Scientist: How does a binder grip a site that mixes an exposed phenylalanine and open loop backbone with positively charged side chains? That is the problem posed by this transcriptional repressor from Chloroflexota.

The target sequence is: MNLVTKLSRSLLESKNIFVTKPRLFLLEILLKEKRPLSVDQLIKLSKGKLALSSIYRVINDLRDFDLLEEFQNPENIKVVELNNNLDKHHHHIFCASCGSIIDFEIDEKIERDLEKEINKIELKNSISVLSHSLELLSICKKCNKKNIKSNR

The starting minibinder is: GDEEELQAVLSEVLDIYEEQMAKLNAVYNAEDFTFEKLDEVMDEFDALFNERRARAKELKPKNRKKAFKLLQKRYQAFYDQFEEYMREKQ

Here is the predicted structure of the unmutated complex.
Amino acid sequence: MNLVTKLSRSLLESKNIFVTKPRLFLLEILLKEKRPLSVDQLIKLSKGKLALSSIYRVINDLRDFDLLEEFQNPENIKVVELNNNLDKHHHHIFCASCGSIIDFEIDEKIERDLEKEINKIELKNSISVLSHSLELLSICKKCNKKNIKSNR
Amino acid sequence: GDEEELQAVLSEVLDIYEEQMAKLNAVYNAEDFTFEKLDEVMDEFDALFNERRARAKELKPKNRKKAFKLLQKRYQAFYDQFEEYMREKQ
Repeated sequence: MNLVTKLSRSLLESKNIFVTKPRLFLLEILLKEKRPLSVDQLIKLSKGKLALSSIYRVINDLRDFDLLEEFQNPENIKVVELNNNLDKHHHHIFCASCGSIIDFEIDEKIERDLEKEINKIELKNSISVLSHSLELLSICKKCNKKNIKSNR
Repeated sequence: GDEEELQAVLSEVLDIYEEQMAKLNAVYNAEDFTFEKLDEVMDEFDALFNERRARAKELKPKNRKKAFKLLQKRYQAFYDQFEEYMREKQ
């Protein structure tokens, strides 16, 4: 069993999640690619080894297990990314023009202060917050150069 | 006791597997097959197996390991059959 397969199995077992071949296979793709992927990209990378409905089912399962993040770019394309403990303060910048995605982190003190404010919101509204995200919509460096040239 | 609970979990897991496999096969072979109907069988199977995993978690370590081994084996076998059916419909 190679390193990627061992890591994929360990991710499932550490959360007391049943191991299946589709789950291992999709996790291996996500670990090897190390970038957000669309469903179409996952289908292509699976090379016909997984049925389409199996891919969707695994995506839903891994998201429910907190092993996978799902988000949508400005072009309304859903992408997925492995959610692992090594990158806890990971946020995204989207290019509104080309849809490129850049990862960024904010100061840990700001993250802690945000957690405190979320706790206050939970208490005030008698709710449990399941998730939050910080995403920036931008014009990337490449598109910004195009935009300046086009407007002239 | 613990041994009696182990035997109950093991028996239920085997019964659930047989019943759910029959449902999976029936949906796959139906003239009105849909991926939605097949997905519903998978959701039910997951719920039933996760409930037994939760019960098995409360067993003493030796018996918990026995229960988890059967649960994992049958869960994987069920998903192997599901994946085979999905590949044939693809």

Colleague: The binder's second and third helices offer aromatic rings for packing and acidic groups for the positive charges. All the structures and binding effects here come from computation, not measurement.

Scientist: Binder Asn50, in helix 2, only grazes target Phe18. Does Asn50Tyr reduce binding?

Colleague: No, it is predicted to increase it. The tyrosine packs against target Phe18 and Phe65 and hydrogen-bonds to the Phe18 backbone, probably covering hydrophobic surface that asparagine leaves open. This mutant becomes the incumbent, the best design so far, on which further mutations are made and judged.

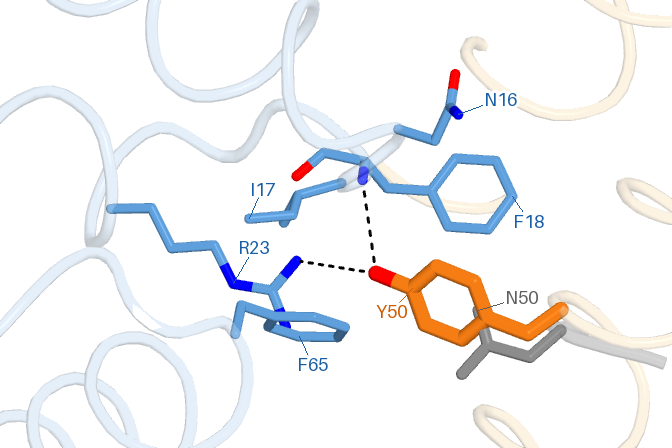
Asn50Tyr is shown with the old side chain gray, the new one orange, and target Asn16, Ile17, Phe18, Arg23 and Phe65 blue. The close-ups each come from a single predicted structure, whose polar contacts are dashed; the text goes by what most predictions agree on, which may be fewer bonds.

Scientist: Binder Arg53, in helix 2, rests against target Asn16 and Phe18. After Arg53Glu, how well does it bind?

Colleague: Far less well, by prediction, so arginine stays. No reliable bound arrangement emerges. A shorter, acidic side chain may be a poor cover for the target's aromatic ring.

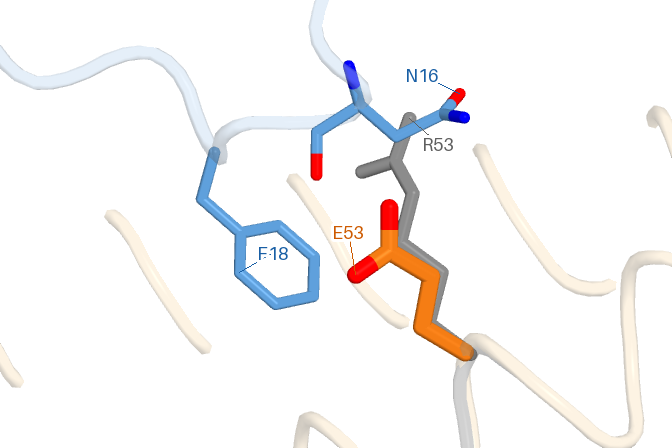
Arg53Glu is laid onto the earlier design's pose, beside target Asn16 and Phe18.

Scientist: In helix 3, binder Gln72 touches target Val19 and hydrogen-bonds to its backbone. Should I expect Gln72Phe to boost binding?

Colleague: No, expect a steep decline. Phenylalanine meets target Phe18 instead, but its ring cannot make that hydrogen bond, which seems worth more than the new packing.

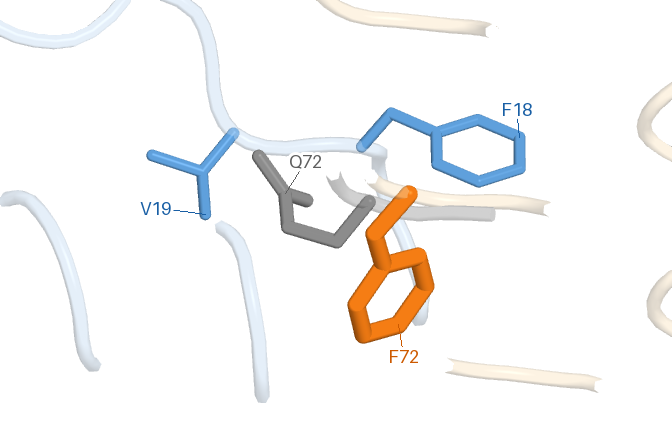
Gln72Phe is shown with target Phe18 and Val19.

Scientist: Gln90, on the binder's terminal loop, lies against target Ala51. Does Gln90Phe make the binder stickier?

Colleague: No, it is modelled as less sticky. The ring finds no lasting contact, so a polar residue may suit this chain end better.

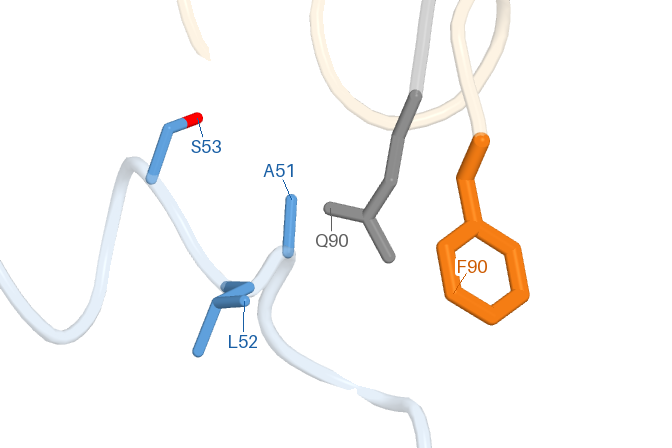
Gln90Phe appears with target Ala51, Leu52 and Ser53.

Scientist: Binder Lys57, in helix 2, brushes target Asn16. Binder Tyr75, in helix 3, packs against target Phe18, Thr20 and Arg23, and hydrogen-bonds to that arginine. Could Lys57Ala with Tyr75Leu boost affinity?

Colleague: No, predicted binding falls sharply, and no convincing complex forms. I suspect the loss of the well-connected tyrosine, though this pair alone cannot assign blame. The incumbent stands.

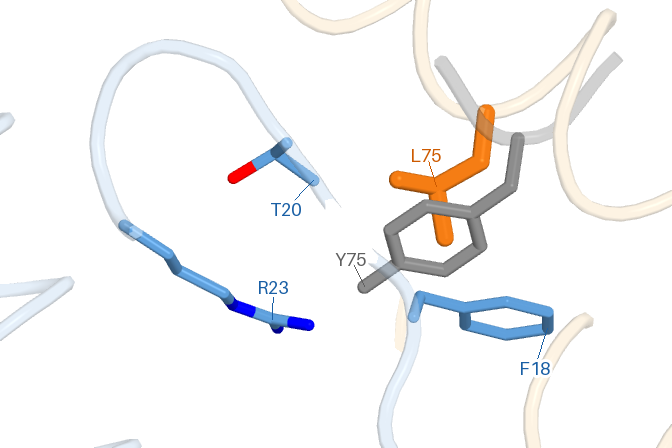
Tyr75Leu is shown with target Phe18, Thr20 and Arg23.

Scientist: Binder Asp39, in helix 2, forms a salt bridge with target Arg57. Does Asp39Gln reduce binding?

Colleague: No, computed binding holds. Glutamine hydrogen-bonds to the same arginine, so a neutral polar partner seems sufficient here. With no clear gain, the incumbent keeps aspartate.

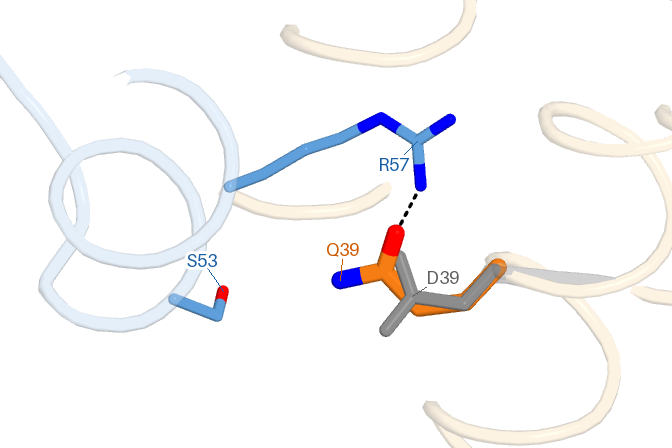
Asp39Gln appears with target Ser53 and Arg57.

Scientist: Back to binder Tyr75, against target Phe18, Thr20 and Arg23. How well does the Tyr75Glu mutant bind?

Colleague: The prediction is much weaker binding, with no dependable pose. Glutamate could in principle pair with target Arg23, but charge apparently cannot replace the ring's broad packing surface.

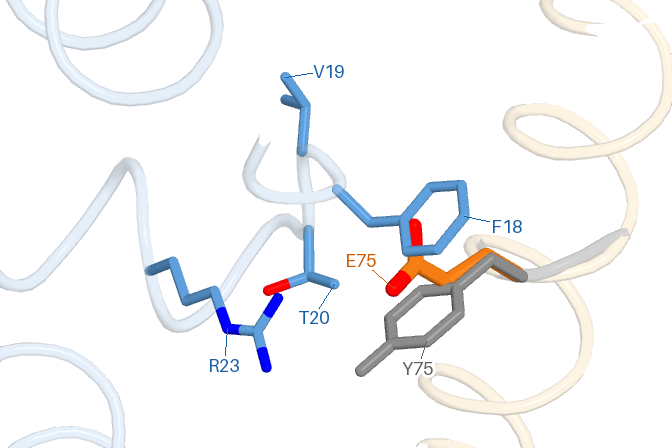
Tyr75Glu is laid onto the earlier design's pose, beside target Phe18, Val19, Thr20 and Arg23.

Scientist: Binder Lys57 has just that glancing contact with target Asn16. Should I expect Lys57Ala alone to boost binding?

Colleague: Yes, a boost is predicted, and it joins Asn50Tyr in the incumbent. Alanine makes no persistent contact, so the contacts don't explain the gain. Removing a positive charge near a basic target might help. The result also points to Tyr75Leu as the harmful half of the earlier pair.

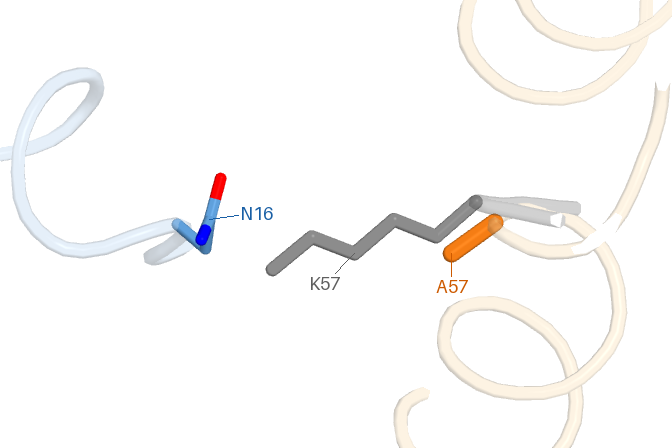
Lys57Ala is shown with target Asn16.

Scientist: Binder Tyr79, in helix 3, sits on target Thr20 and hydrogen-bonds to target Arg57. Does Tyr79Gln make the binder stickier?

Colleague: No, far less sticky in the prediction. Glutamine touches target Thr20 and Pro22 but drops the bond to arginine. Binder Met86 also loses target Ser53, and binder Gln90 loses a hydrogen bond to the backbone of target Leu52. The tyrosine may help seat this whole end of the helix.

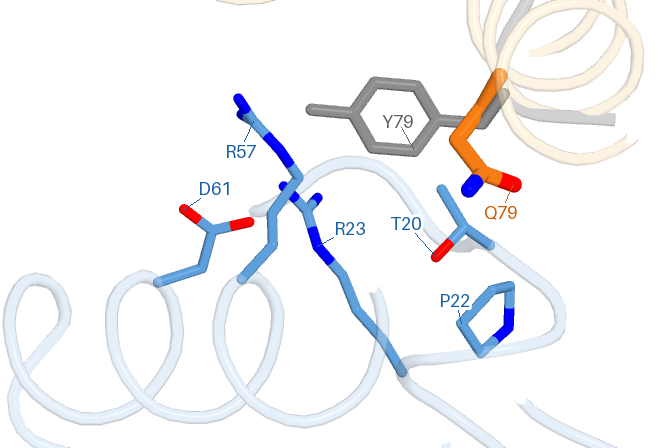
Tyr79Gln appears with target Thr20, Pro22, Arg23, Arg57 and Asp61.

Scientist: Binder Met42, in helix 2, leans on target Arg57. Could Met42Tyr raise affinity?

Colleague: No, it is expected to lower it. Tyrosine keeps that contact and adds a hydrogen bond to target Arg23, while binder Tyr79 gains target Pro22. However, binder Asp43 and Asp46 lose their salt bridges to target Arg57, and binder Met86 leaves target Ser53. The rigid ring probably disturbs the arrangement of acids around the arginine.

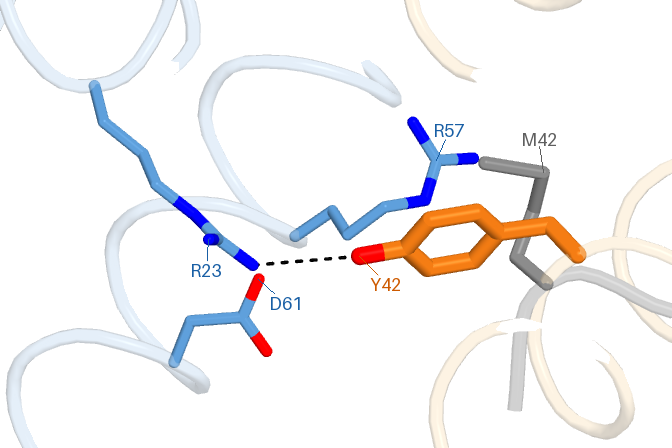
Met42Tyr is shown with target Arg23, Arg57 and Asp61.

Scientist: Binder Asp46, in helix 2, pairs with target Arg57 but lies near the like charge of target Asp61. Does Asp46Gln reduce binding?

Colleague: Yes, modelled binding drops. Glutamine hydrogen-bonds to target Arg23 instead. A backbone hydrogen bond appears between binder Asp39 and target Arg57, and binder Tyr79 reaches target Pro22. The lost salt bridge seems to outweigh these gains and any relief from repulsion.

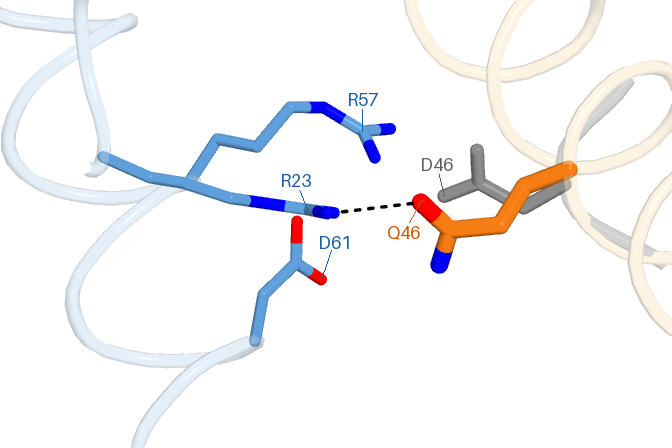
Asp46Gln appears with target Arg23, Arg57 and Asp61.

Scientist: Binder Asp43, on the same helix, also forms a salt bridge with target Arg57. After Asp43Leu, how good is binding?

Colleague: Probably poorer, the predictions say. Leucine has no stable target contact, binder Met42 and Asp46 both lose target Arg57, and Asp46 is no longer close to target Asp61. Binder Tyr79 again gains target Pro22. The aspartate appears to help hold its neighbours around the arginine, and it stays.

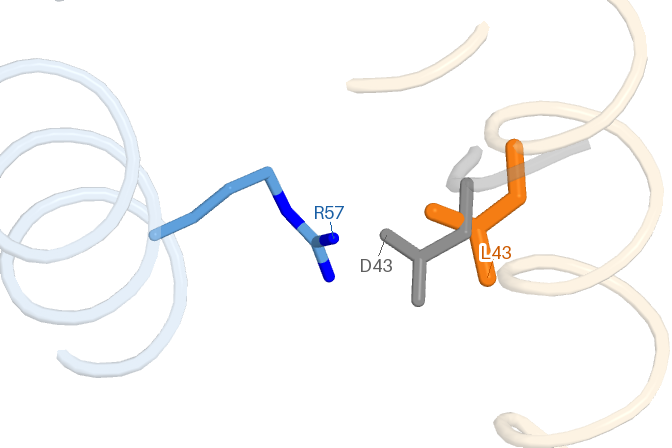
Asp43Leu is shown with target Arg57.

Scientist: Binder Tyr79 touches target Thr20 and bonds to target Arg57. Should I expect a boost from Tyr79Glu?

Colleague: No, expect a large decline. Glutamate packs against target Thr20 and Pro22 without pairing with the arginine. Binder Glu83 gains a hydrogen bond to the backbone of target Ala51, and binder Gln90 packs against target Leu52, but binder Met86 loses target Ser53. Since glutamine also fares badly, the missing tyrosine is a likelier cause than the added charge.

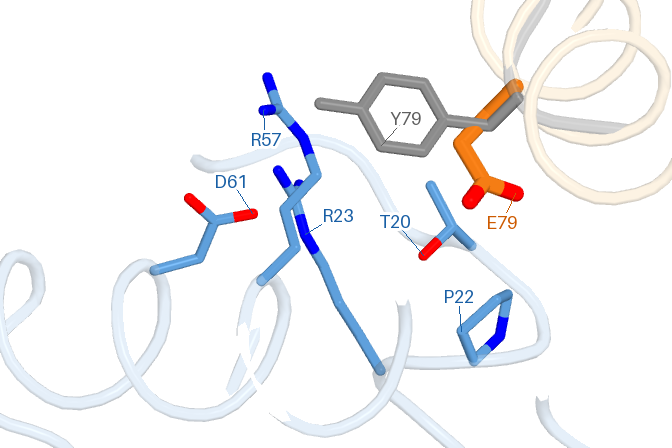
Tyr79Glu appears with target Thr20, Pro22, Arg23, Arg57 and Asp61.

Scientist: Does Tyr75Asp, replacing the binder's ring against target Phe18, Thr20 and Arg23, make it stickier?

Colleague: No, it is computed to be far less sticky, with no trustworthy placement on the target. Taken with leucine and glutamate, this suggests that neither hydrophobicity nor charge alone replaces a ring that both packs and hydrogen-bonds.

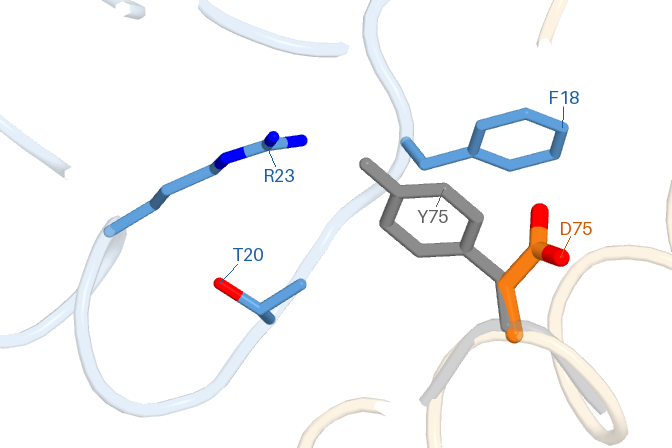
Tyr75Asp is laid onto the earlier design's pose, beside target Phe18, Thr20 and Arg23.

Scientist: In helix 3, binder Gln76 skims target Val19 and Lys21, and binder Arg87 hardly reaches target Lys49 and Ala51. Could Gln76Glu with Arg87Phe boost affinity?

Colleague: Yes, predicted binding rises, and both enter the incumbent. The phenylalanine packs against target Leu50 and Ala51, while the glutamate still only skims the same residues. Binder Tyr79 gains target Pro22, and binder Glu83 bonds to the backbone of target Ala51. Hydrophobic packing may help, as may a more negative charge near the target's lysines, but neither mutation can be credited separately.

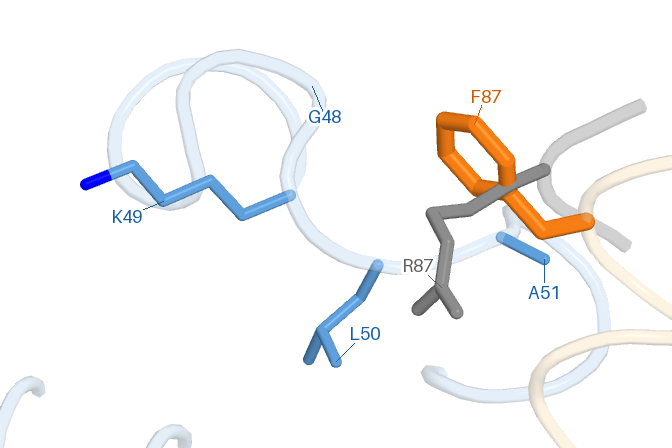
Arg87Phe is shown with target Gly48, Lys49, Leu50 and Ala51.

Scientist: In this incumbent, binder Asp46 still pairs with target Arg57 near target Asp61. Does Asp46Gln reduce binding here?

Colleague: Yes, a reduction is predicted again. Glutamine bonds to target Arg23, and binder Tyr50 gains packing against target Ile17. The same outcome in both backgrounds strengthens the case for the salt bridge.

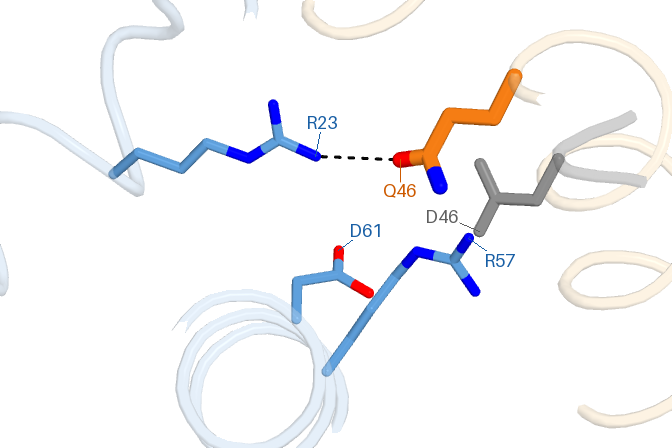
Asp46Gln is shown with target Arg23, Arg57 and Asp61.

Scientist: Binder Arg53 lies against target Asn16 and Phe18, and here hydrogen-bonds to the Asn16 backbone. After Arg53Trp, how well does it bind?

Colleague: Less well, as modelled. Tryptophan keeps the packing but loses the hydrogen bond. Arginine seems to supply both, which would fit tryptophan's decline and glutamate's larger one.

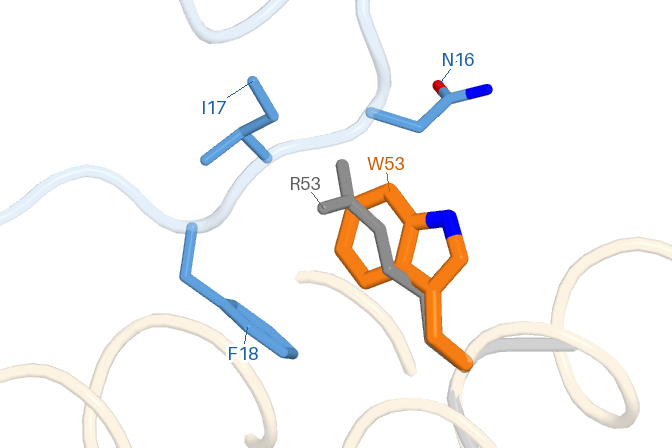
Arg53Trp appears with target Asn16, Ile17 and Phe18.

Scientist: Binder Met86, in helix 3, contacts target Ser53 and Ser54. Should I expect Met86Leu to boost binding?

Colleague: No, expect about the same binding. Leucine retains only target Ser54, suggesting that the Ser53 contact adds little. Methionine stays.

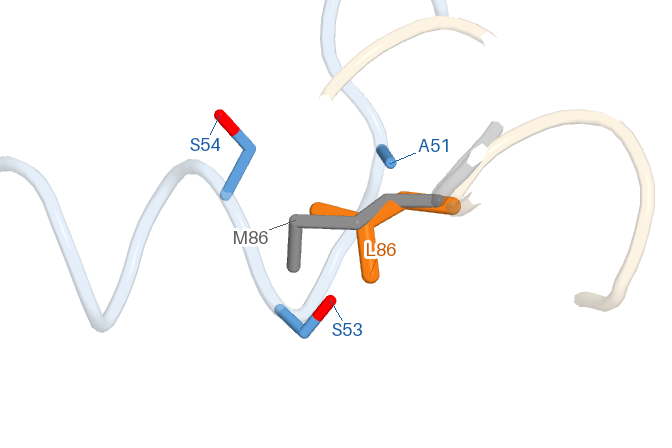
Met86Leu is shown with target Ala51, Ser53 and Ser54.

Scientist: Which design comes out best overall?

Colleague: The one carrying Asn50Tyr, Lys57Ala, Gln76Glu and Arg87Phe. It is predicted to bind far better than the start, and its interface is modelled with confidence.

Its sequence is: GDEEELQAVLSEVLDIYEEQMAKLNAVYNAEDFTFEKLDEVMDEFDALFYERRARAAELKPKNRKKAFKLLQKRYEAFYDQFEEYMFEKQ

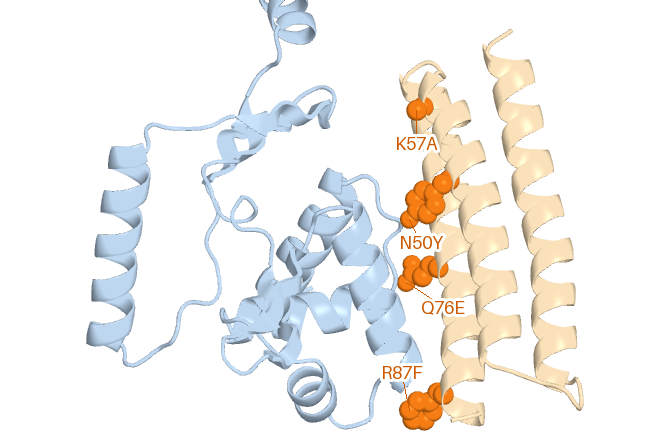
The final complex shows the target in pale blue and the binder in pale orange, with side chains that differ from the start as orange spheres.

Scientist: So what does this target want from a binder?

Colleague: The predictions favor side chains that both pack and hydrogen-bond around target Phe18 and its loop: binder Tyr50, Arg53, Gln72 and Tyr75, with further packing from Phe49 and Leu71. They also favor binder Tyr79 over target Thr20 and Pro22. Its bond to target Arg57 is absent in the final design, so the ring may be what matters.

Around target Arg57, they favor acids at binder positions 43 and 46 beside the flexible Met42, while position 39 tolerates glutamine. Binder Asp80 pairs with target Lys21, and binder Glu83 bonds to target Ala51 and Ser54, though no mutant tests either acid. At the binder's edges, the preference is for Ala57, Glu76 together with Phe87, Gln90, and either methionine or leucine at 86.

They argue against replacing binder Tyr75 or Tyr79 with smaller side chains, putting an acid at 53, or neutralizing 43 or 46. They also discourage new rings at 42, 53, 72 and 90. An added ring seems most promising where the old residue makes little contact and hydrophobic target surface lies within reach.